# Fitting a nanobody to a Slackia kinase-domain protein

The site on this protein kinase domain-containing protein from Slackia poses a mixed chemical problem. Hydrophobic side chains from helices, strands and loops lie among aspartates, glutamates and arginines, so a binder has to cover greasy surface without stranding charged groups away from water. The structures and binding effects described here all come from computation, and none has been measured.

Target sequence: MFSDDSSDSAPCALKVFSMREDSYTEWDMLVAHEDDLTVPSPYAVGLVEHGGVQRWAMLMEFVEGTSLSELMEDVRRRTGHGMFLEDALLIMAPIVRFAANCCHSRRVDVHRNIKPSNIVIDVNRATRLLDFGIASNARGGCC

Starting nanobody (VHH, 112 residues): EVQLVESGGGLVQAGGSLRLSCVASGINSGLLFMAWYRQPPGNERDWVATIIDNTVDYADSVKGRFTVSRDNAKNTLYLQMNSLEPEDTATYYCWDFILKIWGQGTLVTVSS

Numbering runs sequentially along each chain, without an antibody scheme. Each step is made on the current lead, initially the starting nanobody, and compared with it.

## Step 1: L99M

L99M, in CDR3, is predicted to be tolerated, and the lead stays as it is. Methionine rests against the target's V123 just as leucine does, suggesting that either flexible hydrophobic side chain can cover this loop residue.

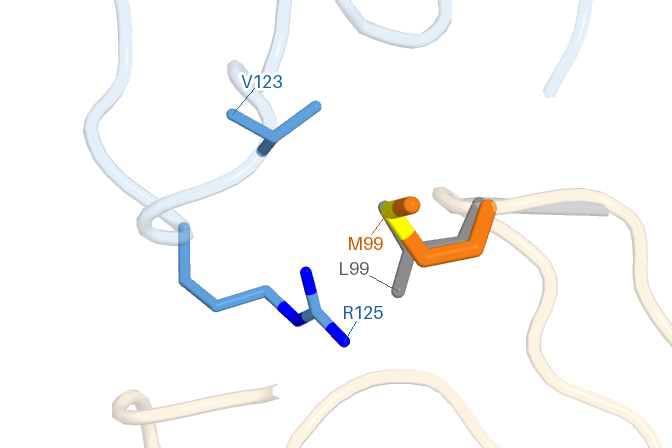
L99M beside target V123 and R125, with the old side chain gray, the new one orange and target residues blue. In every panel, a dashed line is a polar contact in that particular model; the discussion ignores those that don't recur across predictions.

## Step 2: N28I, D53T and D57H

With N28I in CDR1 and D53T and D57H in CDR2, predicted binding is stronger, and all three are carried forward. Position 28 gives up its hydrogen bond to target N124. Position 53 leaves target L90 to hydrogen-bond with D87 and pack against I91. H57 keeps the contact with target F84 and lies against H81, to which the aspartate was hydrogen-bonded.

Exchanging a carboxylate near the acidic D87 for a hydroxyl donor is an attractive explanation, but no single replacement can be given the credit.

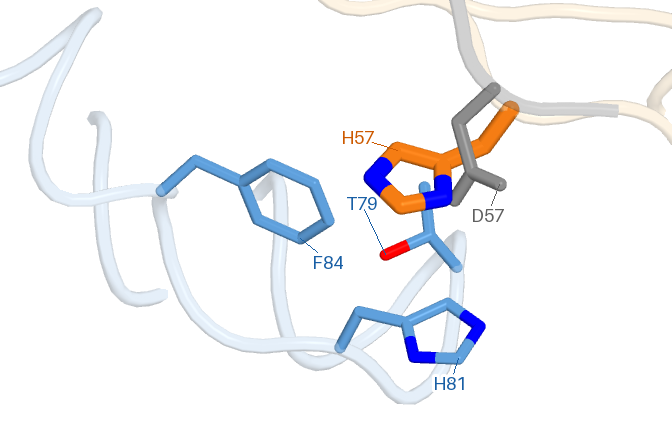
D57H with target T79, H81 and F84.

## Step 3: T53L, T55S and H57D

The CDR2 replacements T53L, T55S and H57D leave predicted binding about the same and are not kept. L53 spreads over target D87, L90 and I91 but loses threonine's hydrogen bond. S55 retains a hydroxyl, its bond to D87 and its contact with target F84. D57 leaves F84, meets target T79 and recovers the bond to H81. Elsewhere, the binder's G30 backbone bonds to target R125 and framework W47 meets target R78, so gains may offset losses.

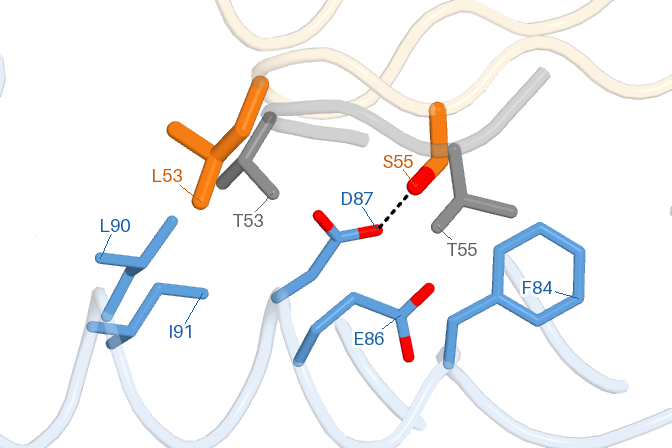
T53L and T55S with target F84, E86, D87, L90 and I91.

## Step 4: S29N, L31H and T55L

S29N and L31H in CDR1, with T55L in CDR2, are predicted to be tolerated, without displacing the lead. N29 finds no stable partner, while H31 reaches target L90. L55 lies against target F84 and E86 but has no hydroxyl for D87. The binder's T53 adds a backbone bond to that aspartate, perhaps compensating, although it slips off target I91.

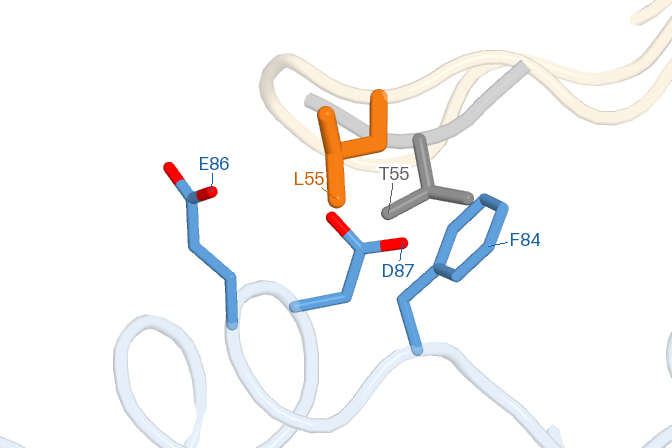
T55L with target F84, E86 and D87.

## Step 5: K100R

K100R in CDR3 makes little difference to predicted binding, so lysine stays. The lysine forms a salt bridge with target E70, whereas arginine only grazes target T66. That bridge may be worth little, as is common when water competes for an ion pair.

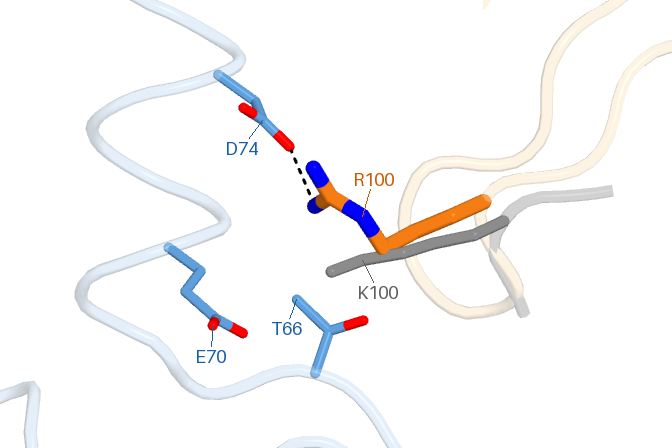
K100R with target T66, E70 and D74.

## Step 6: S29Q

The modelled interface neither improves nor deteriorates with S29Q in CDR1, and the lead is unchanged. Serine only brushes target N124 and R125, and the longer glutamine settles on nothing, so there seems to be little at stake in this side chain.

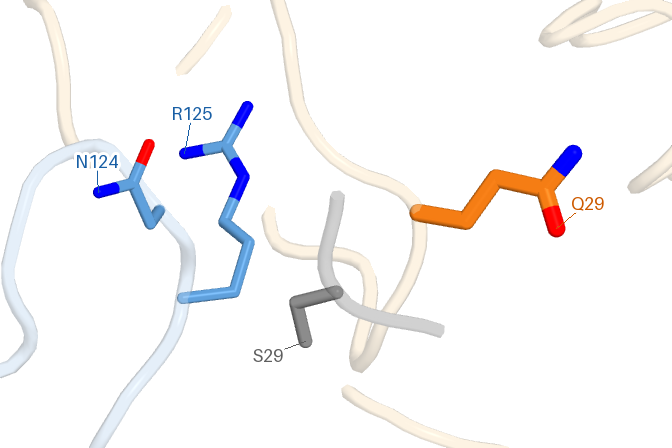
S29Q with target N124 and R125.

## Step 7: I28T, S29K and F33L

Together, the CDR1 replacements I28T, S29K and F33L are predicted to weaken binding, and they are dropped. Positions 28 and 29 have at most marginal contact before and after. F33, however, spans target L71, I91, I121 and R125, and leucine reaches only I121. The binder's T53 also loses I91. The broad ring, bridging helices and strands, is probably what is missed, though F33L is not tested alone.

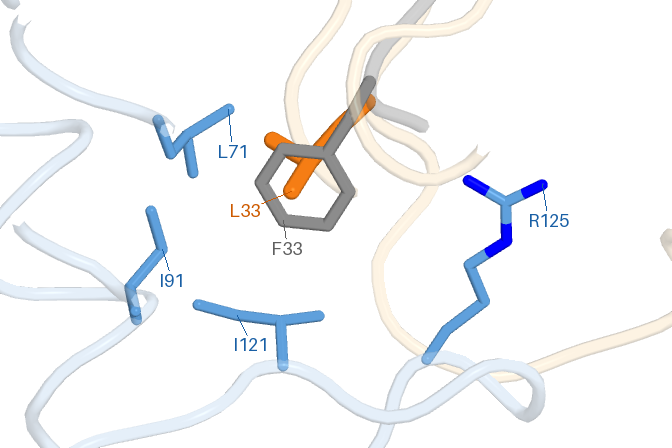
F33L with target L71, I91, I121 and R125.

## Step 8: I98V

I98V in CDR3 is predicted to be tolerated but is not adopted. Valine preserves the backbone hydrogen bond to target T66 and the packing against I121, while trading target R125 for L71. Meanwhile the binder's L31 gains contacts as F33 and F97 shed some. A slightly smaller beta-branched residue apparently holds the main chain in much the same place.

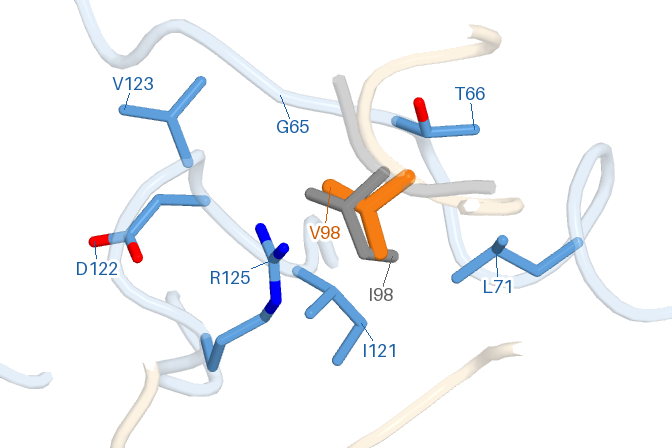
I98V with target T66, L71, I121 and R125 and their neighbours.

## Step 9: D96E

D96E in CDR3 is predicted to be damaging, and aspartate stays. Both acids form a salt bridge with target R125, so charge does not explain the result. The binder's L32 gains contact with R125, but T53 loses target I91 and F97 loses target R78. Accommodating the extra methylene may shift the nanobody away from the helices.

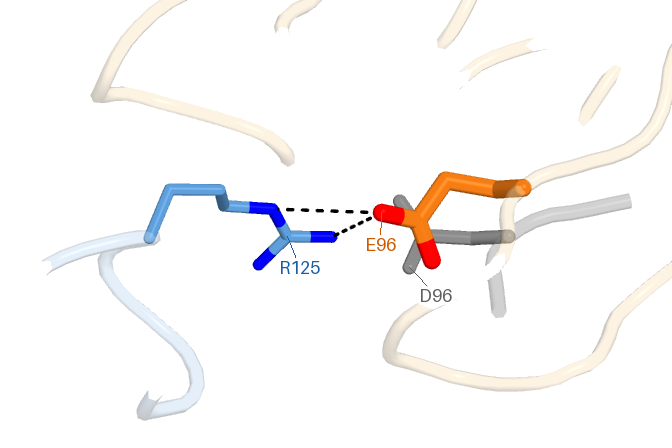
D96E with target R125.

## Step 10: T53L

With T53L alone in CDR2, predicted binding is weaker, and the lead keeps threonine. Leucine adds target L90 to its neighbours, and CDR1 gains contacts, but a hydrocarbon now sits against target D87 where a hydroxyl was bonded. Covering that carboxylate with a group that cannot bond to it plausibly costs more than the packing returns. The neutral result in step 3 suggests that the accompanying replacements compensate there.

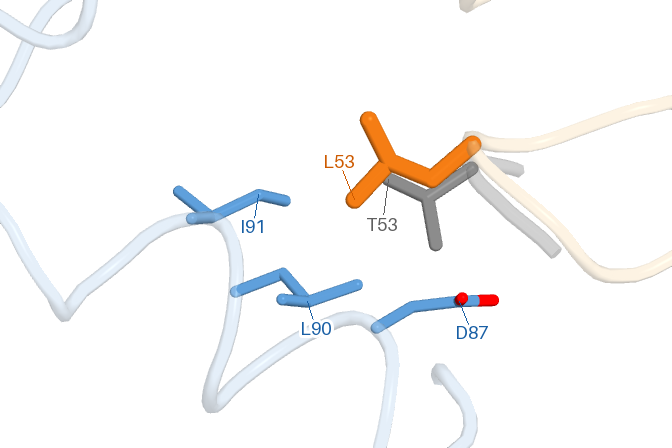
T53L with target D87, L90 and I91.

## Step 11: D96Y

The modelled interface deteriorates with D96Y in CDR3, which is discarded. Tyrosine exchanges the salt bridge to target R125 for a hydrogen bond to the backbone of target V123. CDR1 picks up contacts, but the bonds from binder T55 to target D87 and from binder I98 to target T66 disappear. Both lost charge and added bulk could contribute.

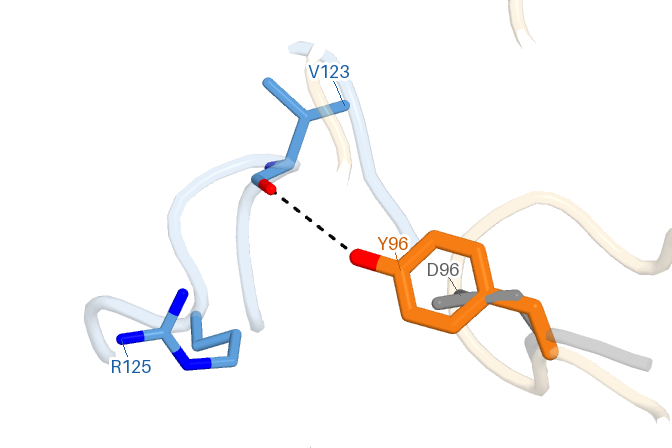
D96Y with target V123 and R125.

## Step 12: D96N

D96N in CDR3 is predicted to weaken binding and is not kept. Asparagine is nearly the size of aspartate but neutral, and it holds no lasting contact with target R125 or anything else on the target. The binder's I98 also loses R125, and T55 its bond to target D87, despite new backbone bonds elsewhere. Taken with glutamate and tyrosine, this suggests that position 96 needs both a negative charge and a short reach.

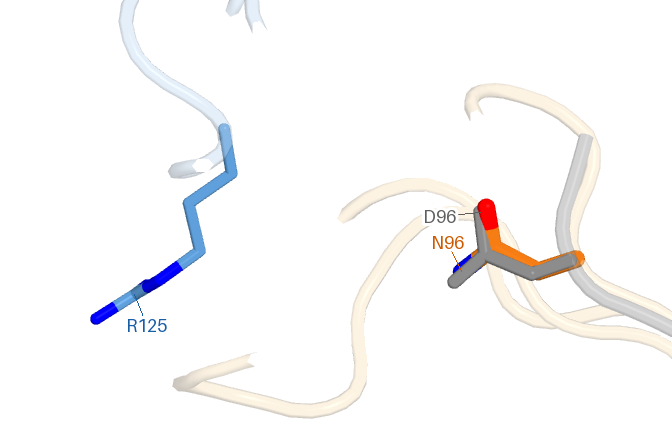
D96N with target R125.

## Step 13: I52E

Predicted binding is essentially unchanged by I52E in CDR2, so isoleucine remains. Where isoleucine touches target V75 and D87, glutamate lies against M83 and D87 and hydrogen-bonds to the backbone of target F84. It also brings its negative charge close to that of D87, and the repulsion may cancel the benefit of the new bond.

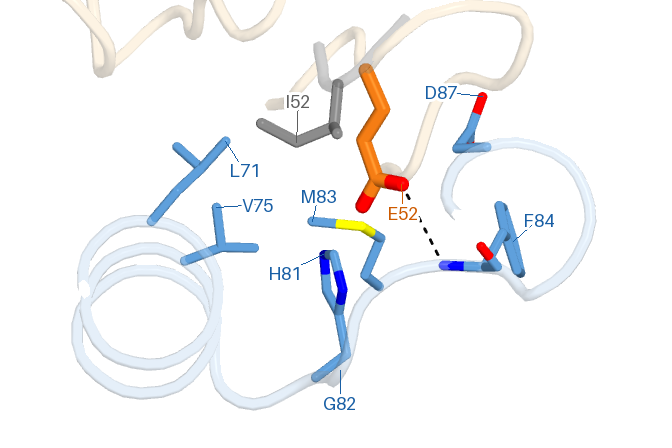
I52E with target V75, M83, F84 and D87 and surrounding residues.

## Step 14: I98F

I98F in CDR3 is predicted to be severely damaging and is rejected. Phenylalanine still contacts target I121 and R125, but the backbone hydrogen bond to target T66 is gone. The binder's L99 also comes off target V123, and F33 off R125. Since the tolerated valine keeps that bond, the likely trouble is a ring too large to let the CDR3 main chain sit against the target's strand.

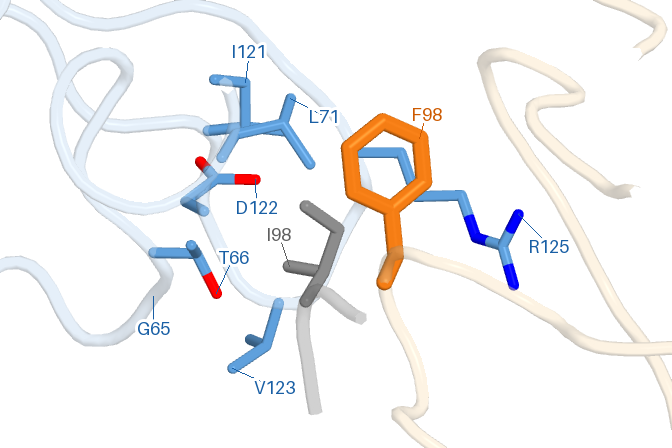
I98F with target T66, I121, V123 and R125 and their neighbours.

## Step 15: T53L, V56P and K100N

With T53L and V56P in CDR2 and K100N in CDR3, predicted binding is far weaker, and none is retained. L53 contacts target L90 and I91 but forfeits the bond to D87, and N100 loses the salt bridge to target E70. Position 56 has no persistent target contact either way, although proline could distort CDR2 by restricting its backbone. T53L is unfavorable alone, but the additional loss cannot be apportioned.

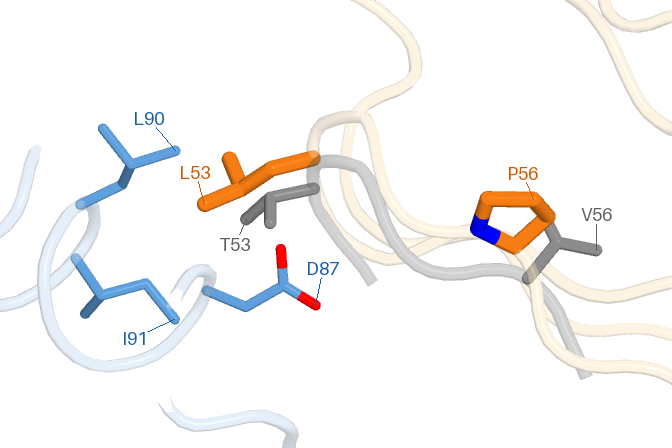
T53L and V56P with target D87, L90 and I91.

## Step 16: T50D

T50D in CDR2 is predicted to be advantageous and joins the current lead. Threonine and aspartate both merely skim target T79. Elsewhere, binder I98 gains packing against target L71, and framework Y37 loses its packing against target R78. These contacts do not readily explain the gain; longer-range attraction to R78 is possible, but only a conjecture.

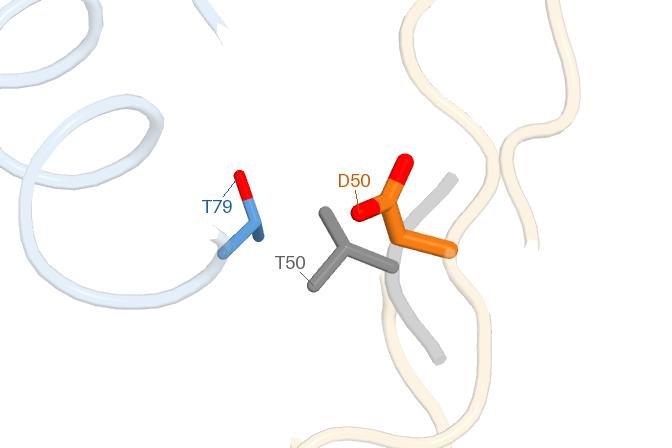
T50D with target T79.

## Step 17: I27V, I52L and F97A

I27V in CDR1, I52L in CDR2 and F97A in CDR3 are predicted to be tolerated as a group, and the lead stands. Position 27 loses only glancing contacts, and L52 keeps target M83 while adding D87. Alanine gives up the ring's packing against target L71, D74, V75 and R78, making a backbone bond to T66 instead.

So large a deletion has surprisingly little net effect. New contacts, including a backbone bond from binder L32 to target R125, may compensate, or the ring may contribute less than its footprint suggests.

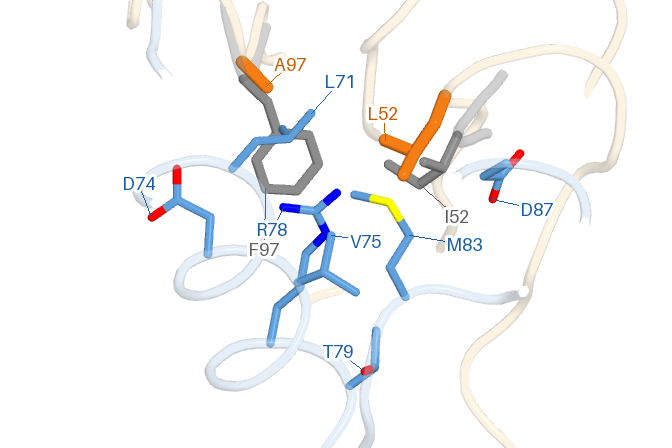
F97A and I52L with target L71, D74, V75, R78, M83 and D87.

## The resulting design and what the target favors

The best design overall comes from step 16 and carries N28I, T50D, D53T and D57H. Its predicted binding is far stronger than that of the starting nanobody, and its interface is modelled with confidence.

Final sequence: EVQLVESGGGLVQAGGSLRLSCVASGIISGLLFMAWYRQPPGNERDWVADIITNTVHYADSVKGRFTVSRDNAKNTLYLQMNSLEPEDTATYYCWDFILKIWGQGTLVTVSS

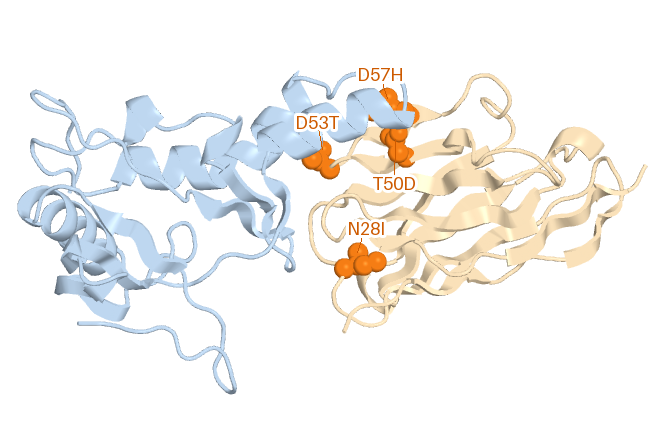
The whole final complex, with the target pale blue, the binder pale orange and side chains that differ from the start as orange spheres.

The predictions favor a hydrophobic centre of carefully matched size. Binder position 98 suits a compact, beta-branched residue, isoleucine or valine, that covers target I121 while its backbone bonds to target T66. An aromatic ring at 33, spanning target L71, I91 and I121, also appears preferable, though that evidence comes from a combined step.

Around this centre, they favor short polar partners for the target's charges: aspartate at 96 for R125, and threonine at 53 for D87. Aspartate at 50 helps for reasons that remain unclear. Binder positions 29, 52, 99 and 100 accept the single replacements tried, while 55 and 97 tolerate change at least in combination.

The changes to avoid, on these predictions, are an aromatic ring at 98, a longer or neutral residue at 96, leucine at 53 without compensating changes, and possibly proline at 56.